The chemical problem at this site is to cover a nonpolar helical patch while accommodating the polar side chains around it. The target is a DNA polymerase beta-like N-terminal domain-containing protein from Planctomycetota. Its Ala46, Ile47, Ala49, Leu50 and Leu59 offer hydrocarbon surface, bordered by Gln42, Ser51, Lys54, Thr55 and Glu58.

Target sequence: MDNRTIAYRLLEVAHSLEAEHASLYRIQAYRRAAQTVLGLDQPVEAIVALSGRKTLKELPGIGPKLSVKIEKLVRTGEIATLVVGG

The binder is a nanobody of 124 residues, numbered sequentially along the chain rather than by an antibody scheme.

Starting design: QVQLVESGGSLVQPGGSLRLSCAASGRSSLGSLNGWFRQAPGKEREFVAAIDSSAGTINYADSAKGRFTLSRDNTKNTVYLQMNSLKPDDTAVYYCAAIVVTTTGGRTSFKIYWGQGTQVTVSS

Modelled complex:
């Protein structure tokens, strides 16, 4: 999974949170993480494979909680989003 | 600075075996921060196997499980990928990678070093 795809998936979560009227803090956390991912000159998949969450959680805008979600997204293709009725 | 040199790529028949080597030179050891990726013609580079430094385990891609074994010789700064039961779908350029993580003044930065690659061809 390339960095553009990872960033797109993070922005989809931000959009779903915005549609559900989640806090601006939560919405901006996903947006900031997507910006960080797009700004990297190395594949997040390689970072995850080589260093796991250790490096991810230290990146700007990617804290411990988002590092778990991004690692799962890269390893499984799944990211926890808000339940959308259907 | 880290330099990685892969070797061991060759032409082999289906069902054959190869052992790839990745030797590191320069500043530091391969440690627990290295792995193997591959890229077939017309495909994206994909993960094969790596040492996961945060868990202290070795992780394999589903396509490699049961057939490939990653091992390390810290005394030689060398990582090996033993590939058994090779299939035509394993044909690719295999890349060694290492990540170096630095924390300075509370800020974390990283660099991934890639080797030049070694060609593995599995064909009759």
């Amino acid at each position: 999974m390339d960095n553009r795809t990872i960033a797109y998936r993070l922005l989809e979560v931000a959009h779903s949170l915005e549609a559900e009227h989640a806090s601006l803090y939560r919405i901006q956390a996903y947006r900031r993480a997507a910006q960080t991912v797009l700004g990297l000159d190395q594949p997040v998949e390689a970072i995850v494979a080589l260093s796991g969450r250790k490096t991810l959680k230290e990146l700007p805008g990617i804290g411990p909680k988002l590092s778990v979600k991004i690692e799962k997204l890269v390893r499984t293709g799944e990211i926890a989003t808000l339940v959308v009725g259907g | 600075q880290v330099q990685l040199v892969e070797s061991g790529g060759s032409l082999v028949q289906p069902g054959g075996s190869l052992r790839l080597s990745c030797a590191a030179s320069g500043r530091s050891s391969l440690g627990s921060l290295n792995g193997w990726f591959r890229q077939a013609p017309g495909k994206e580079r994909e993960f094969v196997a790596a040492i996961d430094s945060s868990a202290g385990t070795i992780n394999y891609a589903d396509s490699a499980k049961g057939r490939f074994t990653l091992s390390r010789d810290n005394t030689k700064n060398t990582v090996y990928l033993q590939m058994n039961s090779l299939k035509p779908d394993d044909t690719a350029v295999y890349y060694c990678a290492a990540i170096v993580v630095t924390t300075t003044g509370g800020r974390t930065s990283f660099k991934i070093y890639w080797g030049q690659g070694t060609q593995v061809t599995v064909s009759s």

All structures and effects here are computed, with each outcome resting on how a structure prediction model scores the interface. Every round makes one binder mutation in the current lead, the best design so far, and is judged against it.

Round 1 changes Ala50 to Leu in CDR2, where the alanine only grazes the target's Ala49 and Leu50. The mutation is expected to reduce affinity sharply and is dropped. The model cannot place the variant with confidence. Leucine might seem a natural partner for this nonpolar surface, but the gap is probably too small for it.

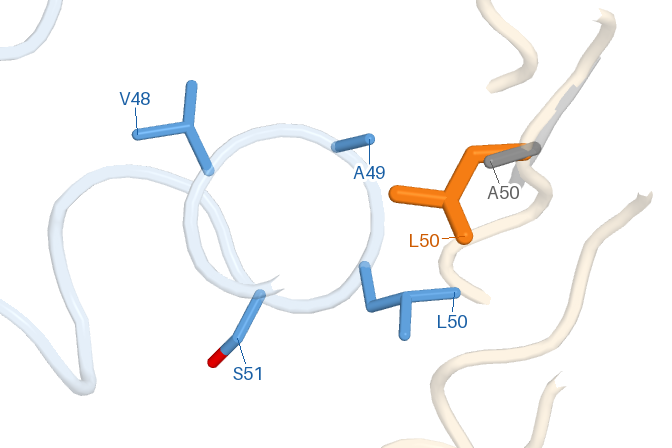
Ala50 to Leu is overlaid on the earlier pose near target Ala49 and Leu50, with the old side chain gray, the new one orange and target residues blue. The close-ups each come from a single predicted structure, whose polar contacts are dashed; the text follows the consensus of the predictions, so the two can differ.

Round 2 changes Ile99 to Leu, at a CDR3 position resting on the target's Leu50 and Ser51. The variant is superior by the score and becomes the current lead. Leu99 keeps the Leu50 contact while its surroundings adjust: binder Leu33 meets Ser51, binder Ala50 settles against Leu50, and binder Asp52 forms a salt bridge with Lys54. Binder Phe110 and Ile112 lose contact with Gln42 and Ile47, respectively, and binder Glu44 is no longer close to the like charge of target Asp2. Moving the side chain's branch point outward may let the whole face seat better.

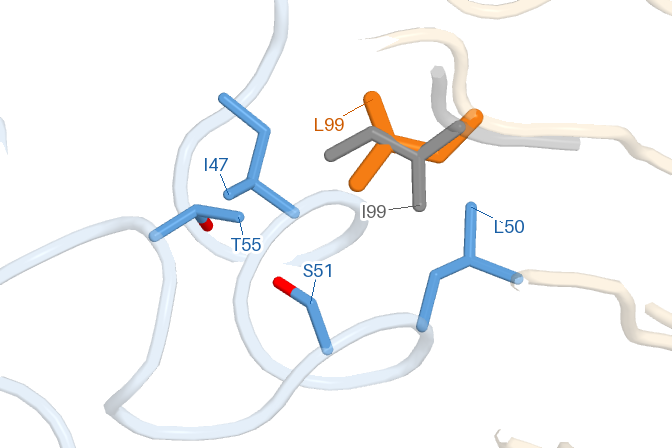
Ile99 to Leu is shown with target Ile47, Leu50, Ser51 and Thr55.

In round 3, the mutation is Asn34 to Lys, at a CDR1 residue that brushes the target's Leu50. It is far inferior by the score and is discarded. The lysine does lie against Leu50, but the salt bridge from binder Asp52 to target Lys54 disappears. A long, charged side chain beside a nonpolar patch plausibly disturbs more than its added contact repays.

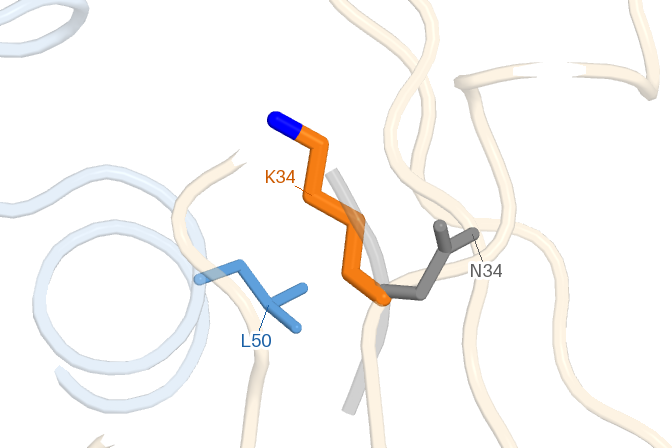
Asn34 to Lys is shown beside target Leu50.

Round 4 takes Lys111 to Ser in CDR3, where the lysine has marginal contact with the target's Gln42. Predicted affinity is about the same, so the lead keeps lysine. Serine makes no consistent target contact, and although neighboring Phe110 now reaches target Leu40 and Gln42, position 111 itself seems to contribute little.

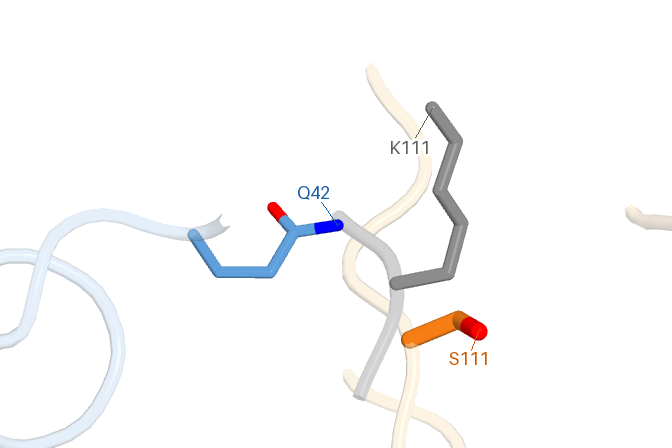
Lys111 to Ser is shown near target Gln42.

Round 5 changes Gly35 to Asn in CDR1, where the glycine just reaches the target's Leu50. A large loss of affinity is expected, and glycine stays. No reliable binding arrangement emerges. The new amide may occupy space that Leu50 needs, since glycine leaves room by having no side chain.

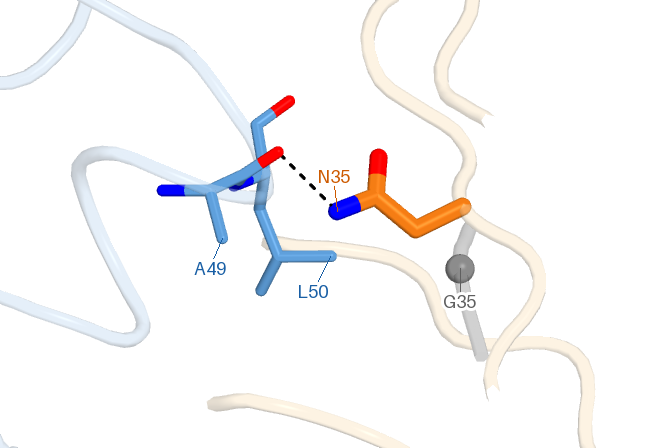
Gly35 to Asn is shown with target Ala49 and Leu50.

Round 6 changes Leu99 to Ser, at the CDR3 residue lying against the target's Leu50. By the score this is much inferior, so leucine is retained. The variant has no dependable docking position. A short, polar serine probably leaves Leu50 poorly covered, where both isoleucine and leucine supply nonpolar bulk.

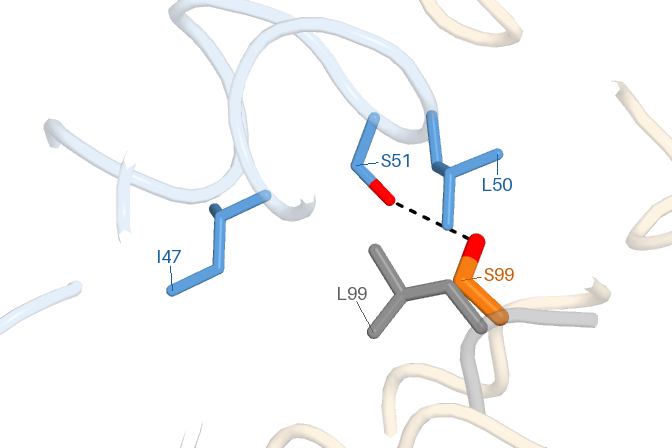
Leu99 to Ser is shown with target Ile47, Leu50 and Ser51.

In round 7, Leu33 to Tyr alters a CDR1 residue that sits on the target's Ser51. The mutation is expected to enhance affinity and joins Leu99 in the current lead. Tyrosine holds Ser51 and extends to target Lys54 and Thr55. Its broad ring and polar tip probably suit this partly polar rim better than leucine does.

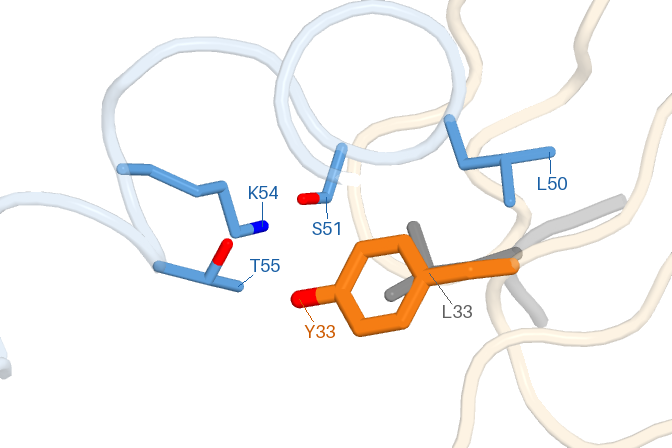
Leu33 to Tyr is shown with target Leu50, Ser51, Lys54 and Thr55.

Round 8 changes Phe110 to Arg in CDR3, where the ring lies on the target's Ile47, Thr55 and Leu59. The result is inferior by the score and is set aside. Arginine hydrogen-bonds to the target backbone at Thr55 and Glu58 and touches both residues and Leu59, but gives up Ile47. Binder Thr108 loses Glu58, while binder Tyr33 and Trp114 pick up Leu50 and Ala46, respectively. The new polar bonds apparently do not compensate for lost nonpolar packing.

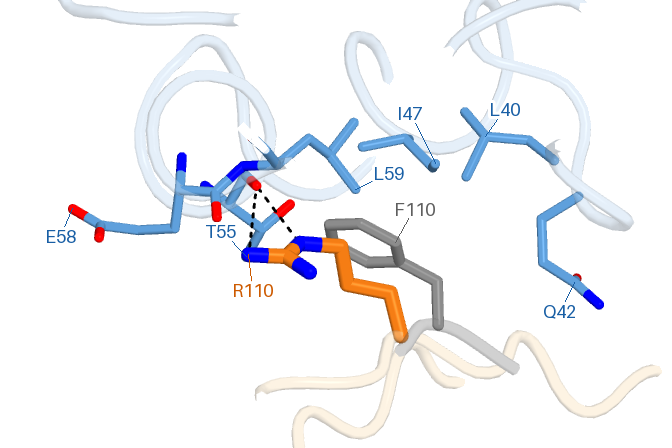
Phe110 to Arg is shown with target Ile47, Thr55, Glu58 and Leu59.

Round 9 changes Gly35 to Ser, at the CDR1 position skimming the target's Leu50. This is expected to reduce affinity greatly, and the lead is unchanged. The complex again cannot be modelled with confidence. Serine is small, so the position may have almost no spare room, or may depend on glycine's backbone flexibility.

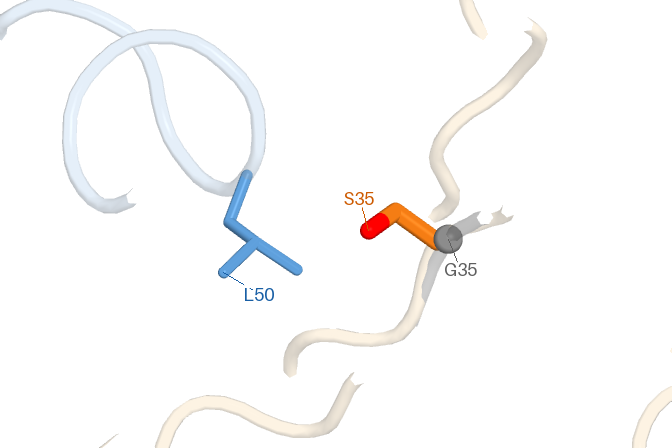
Gly35 to Ser is shown beside target Leu50.

Round 10 changes Phe110 to Ile, again replacing the ring that covers the target's Ile47, Thr55 and Leu59. Affinity is expected to rise, and Ile110 enters the current lead alongside Tyr33 and Leu99. Isoleucine touches the same residues, so the contacts alone do not explain the gain. A compact, branched hydrocarbon may fit among them more closely than a flat ring.

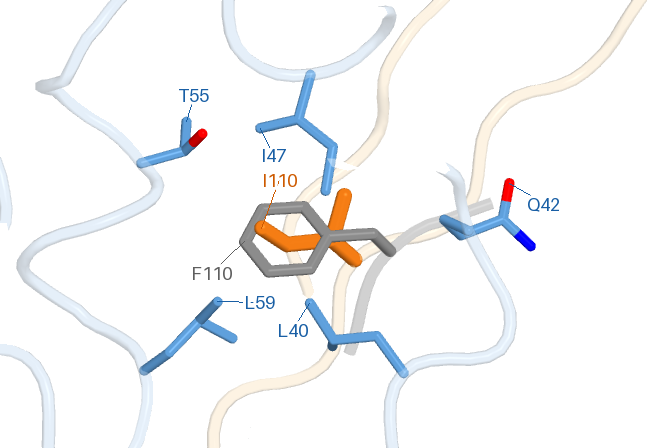
Phe110 to Ile is shown with target Ile47, Thr55 and Leu59.

Round 11 brings Gly35 to Arg, where the glycine is in faint contact with the target's Leu50. The variant is inferior by a wide margin in the score and is not kept. Its placement on the target is uncertain. A position that seems to exclude serine is unlikely to house a long cation.

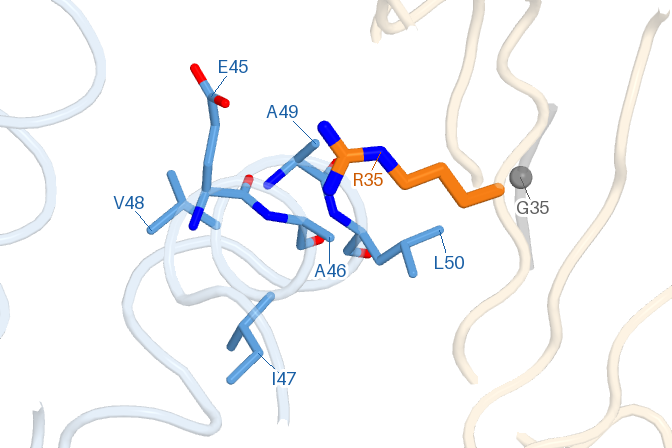
Gly35 to Arg is overlaid on the earlier pose near target Ala46, Ala49 and Leu50.

Round 12 changes Val100 to Gly, at a CDR3 residue with no lasting target contact. The score is essentially level, and valine remains. Glycine does not engage the target either, suggesting that this side chain matters little to the interface despite being next to Leu99.

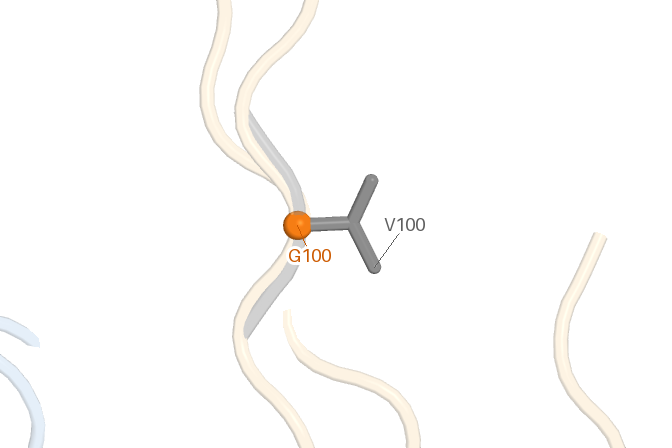
Val100 to Gly is shown with no target residue close enough to draw.

In round 13, Thr108 to Ala modifies a CDR3 residue leaning on the target's Glu58. Little change in affinity is expected, so the lead keeps threonine. Alanine preserves the Glu58 contact, which implies that the hydroxyl is dispensable here.

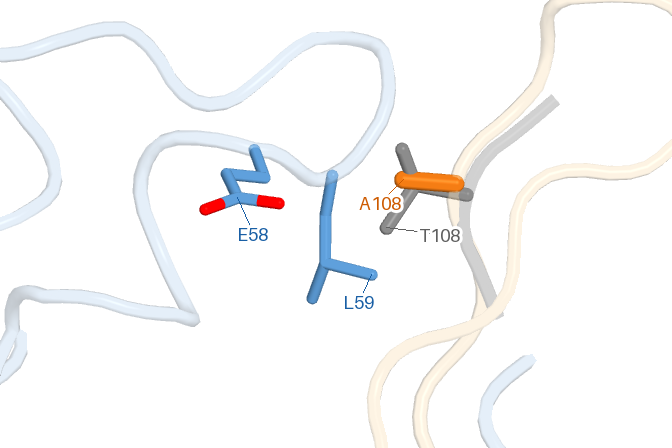
Thr108 to Ala is shown with target Glu58 and Leu59.

Round 14 changes Ala97 to Arg at the base of CDR3, where the methyl group meets the target's Leu50. The expected reduction in affinity is large, and alanine stays. The model finds no convincing complex. Arginine probably crowds Leu50 and brings a charge into nonpolar surroundings, though size and charge cannot be separated here.

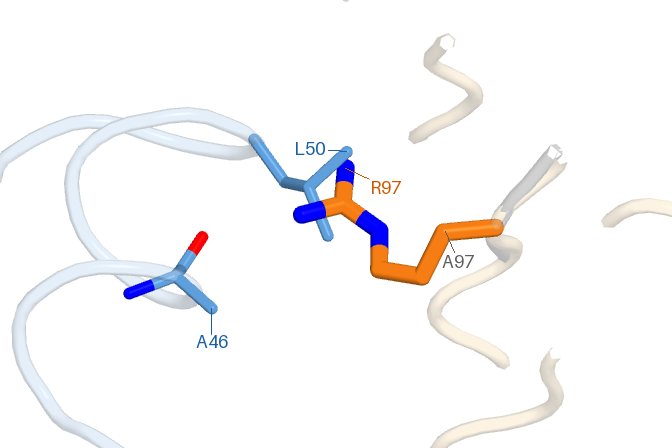
Ala97 to Arg is overlaid on the earlier pose near target Ala46 and Leu50.

Round 15 changes Ala50 to Trp, at the CDR2 alanine now packed against the target's Leu50. The score ranks it far inferior, and it is dropped. As with leucine, no trustworthy arrangement is found. Both replacements are hydrophobic, which points to excess volume as the likely problem.

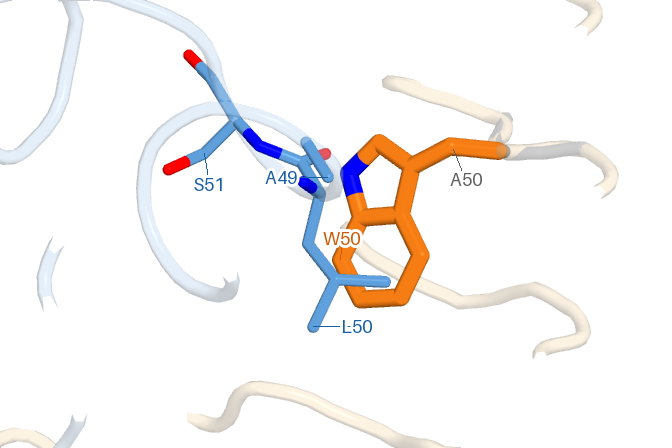
Ala50 to Trp is overlaid on the earlier pose near target Ala49, Leu50 and Ser51.

Round 16 takes Tyr33 to Trp, where the tyrosine spans the target's Ser51, Lys54 and Thr55. The two are comparable by the score, and tyrosine is retained. Tryptophan keeps Ser51 and Thr55 while trading Lys54 for Leu50. A broad aromatic face therefore seems more important than the tyrosine hydroxyl.

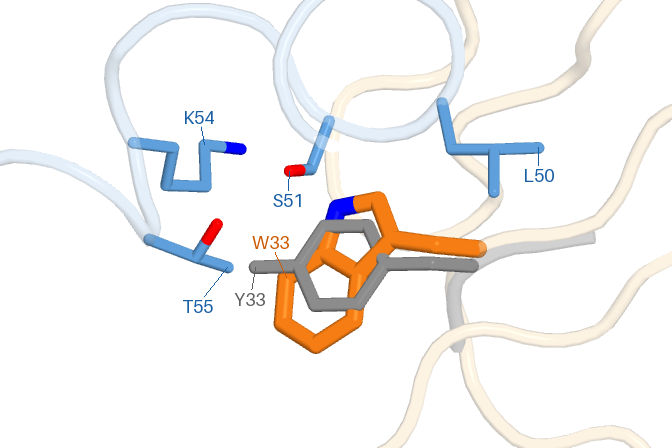
Tyr33 to Trp is shown with target Leu50, Ser51, Lys54 and Thr55.

Round 17 changes Gly35 to Glu, at the glycine lightly touching the target's Leu50. Affinity is expected to fall steeply, so glycine is kept. This variant also lacks a credible docked structure. Neutral, positive and negative replacements all fare poorly, consistent with a need for space or backbone freedom, although no nonpolar replacement is tested.

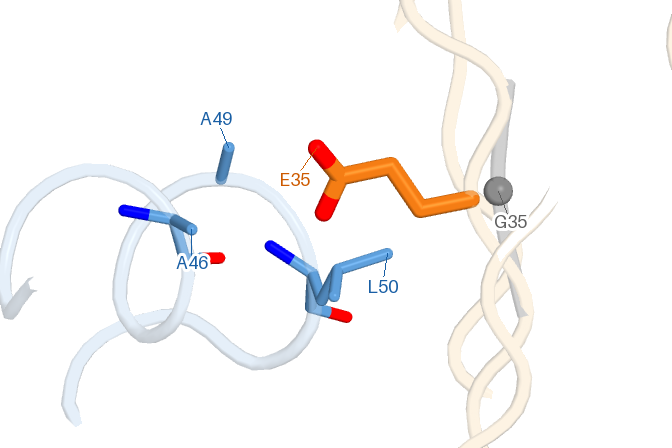
Gly35 to Glu is overlaid on the earlier pose near target Ala46, Ala49 and Leu50.

The best design overall combines Ile99 to Leu, Leu33 to Tyr and Phe110 to Ile. It is far superior to the start by the score, and its interface is predicted with confidence.

Final design: QVQLVESGGSLVQPGGSLRLSCAASGRSSLGSYNGWFRQAPGKEREFVAAIDSSAGTINYADSAKGRFTLSRDNTKNTVYLQMNSLKPDDTAVYYCAALVVTTTGGRTSIKIYWGQGTQVTVSS

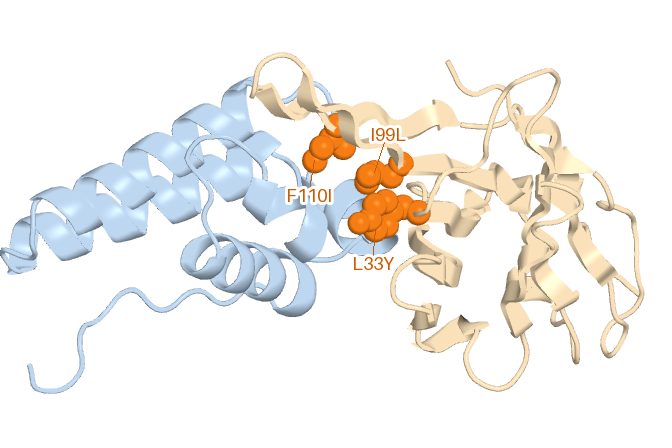
The final complex shows the target in pale blue, the binder in pale orange and the side chains that differ from the start as orange spheres.

The predictions favor a close, nonpolar enclosure for the target's Leu50. Binder Phe37, Leu99 and Ile112 supply the bulk, while Gly35, Ala50 and Ala97 appear to leave the necessary room. Binder Phe47 covers target Ala49, and Ile112 also meets Ala46 and makes a backbone hydrogen bond with Gln42. These framework phenylalanines and Ile112 are not varied, so their roles are inferred from the model alone.

Toward the rim, the predictions favor an aromatic residue at binder position 33 over target Ser51 and Thr55, and a branched aliphatic residue at 110 against Ile47, Thr55 and Leu59. Target Lys54 is met by a salt bridge from binder Asp52 and a hydrogen bond from binder Ser54. Binder positions 100, 108 and 111 tolerate the smaller residues tried, with no predicted gain. The changes to avoid are enlarging binder positions 35, 50 or 97, making 99 small and polar, and placing a positive charge at 34 or 110.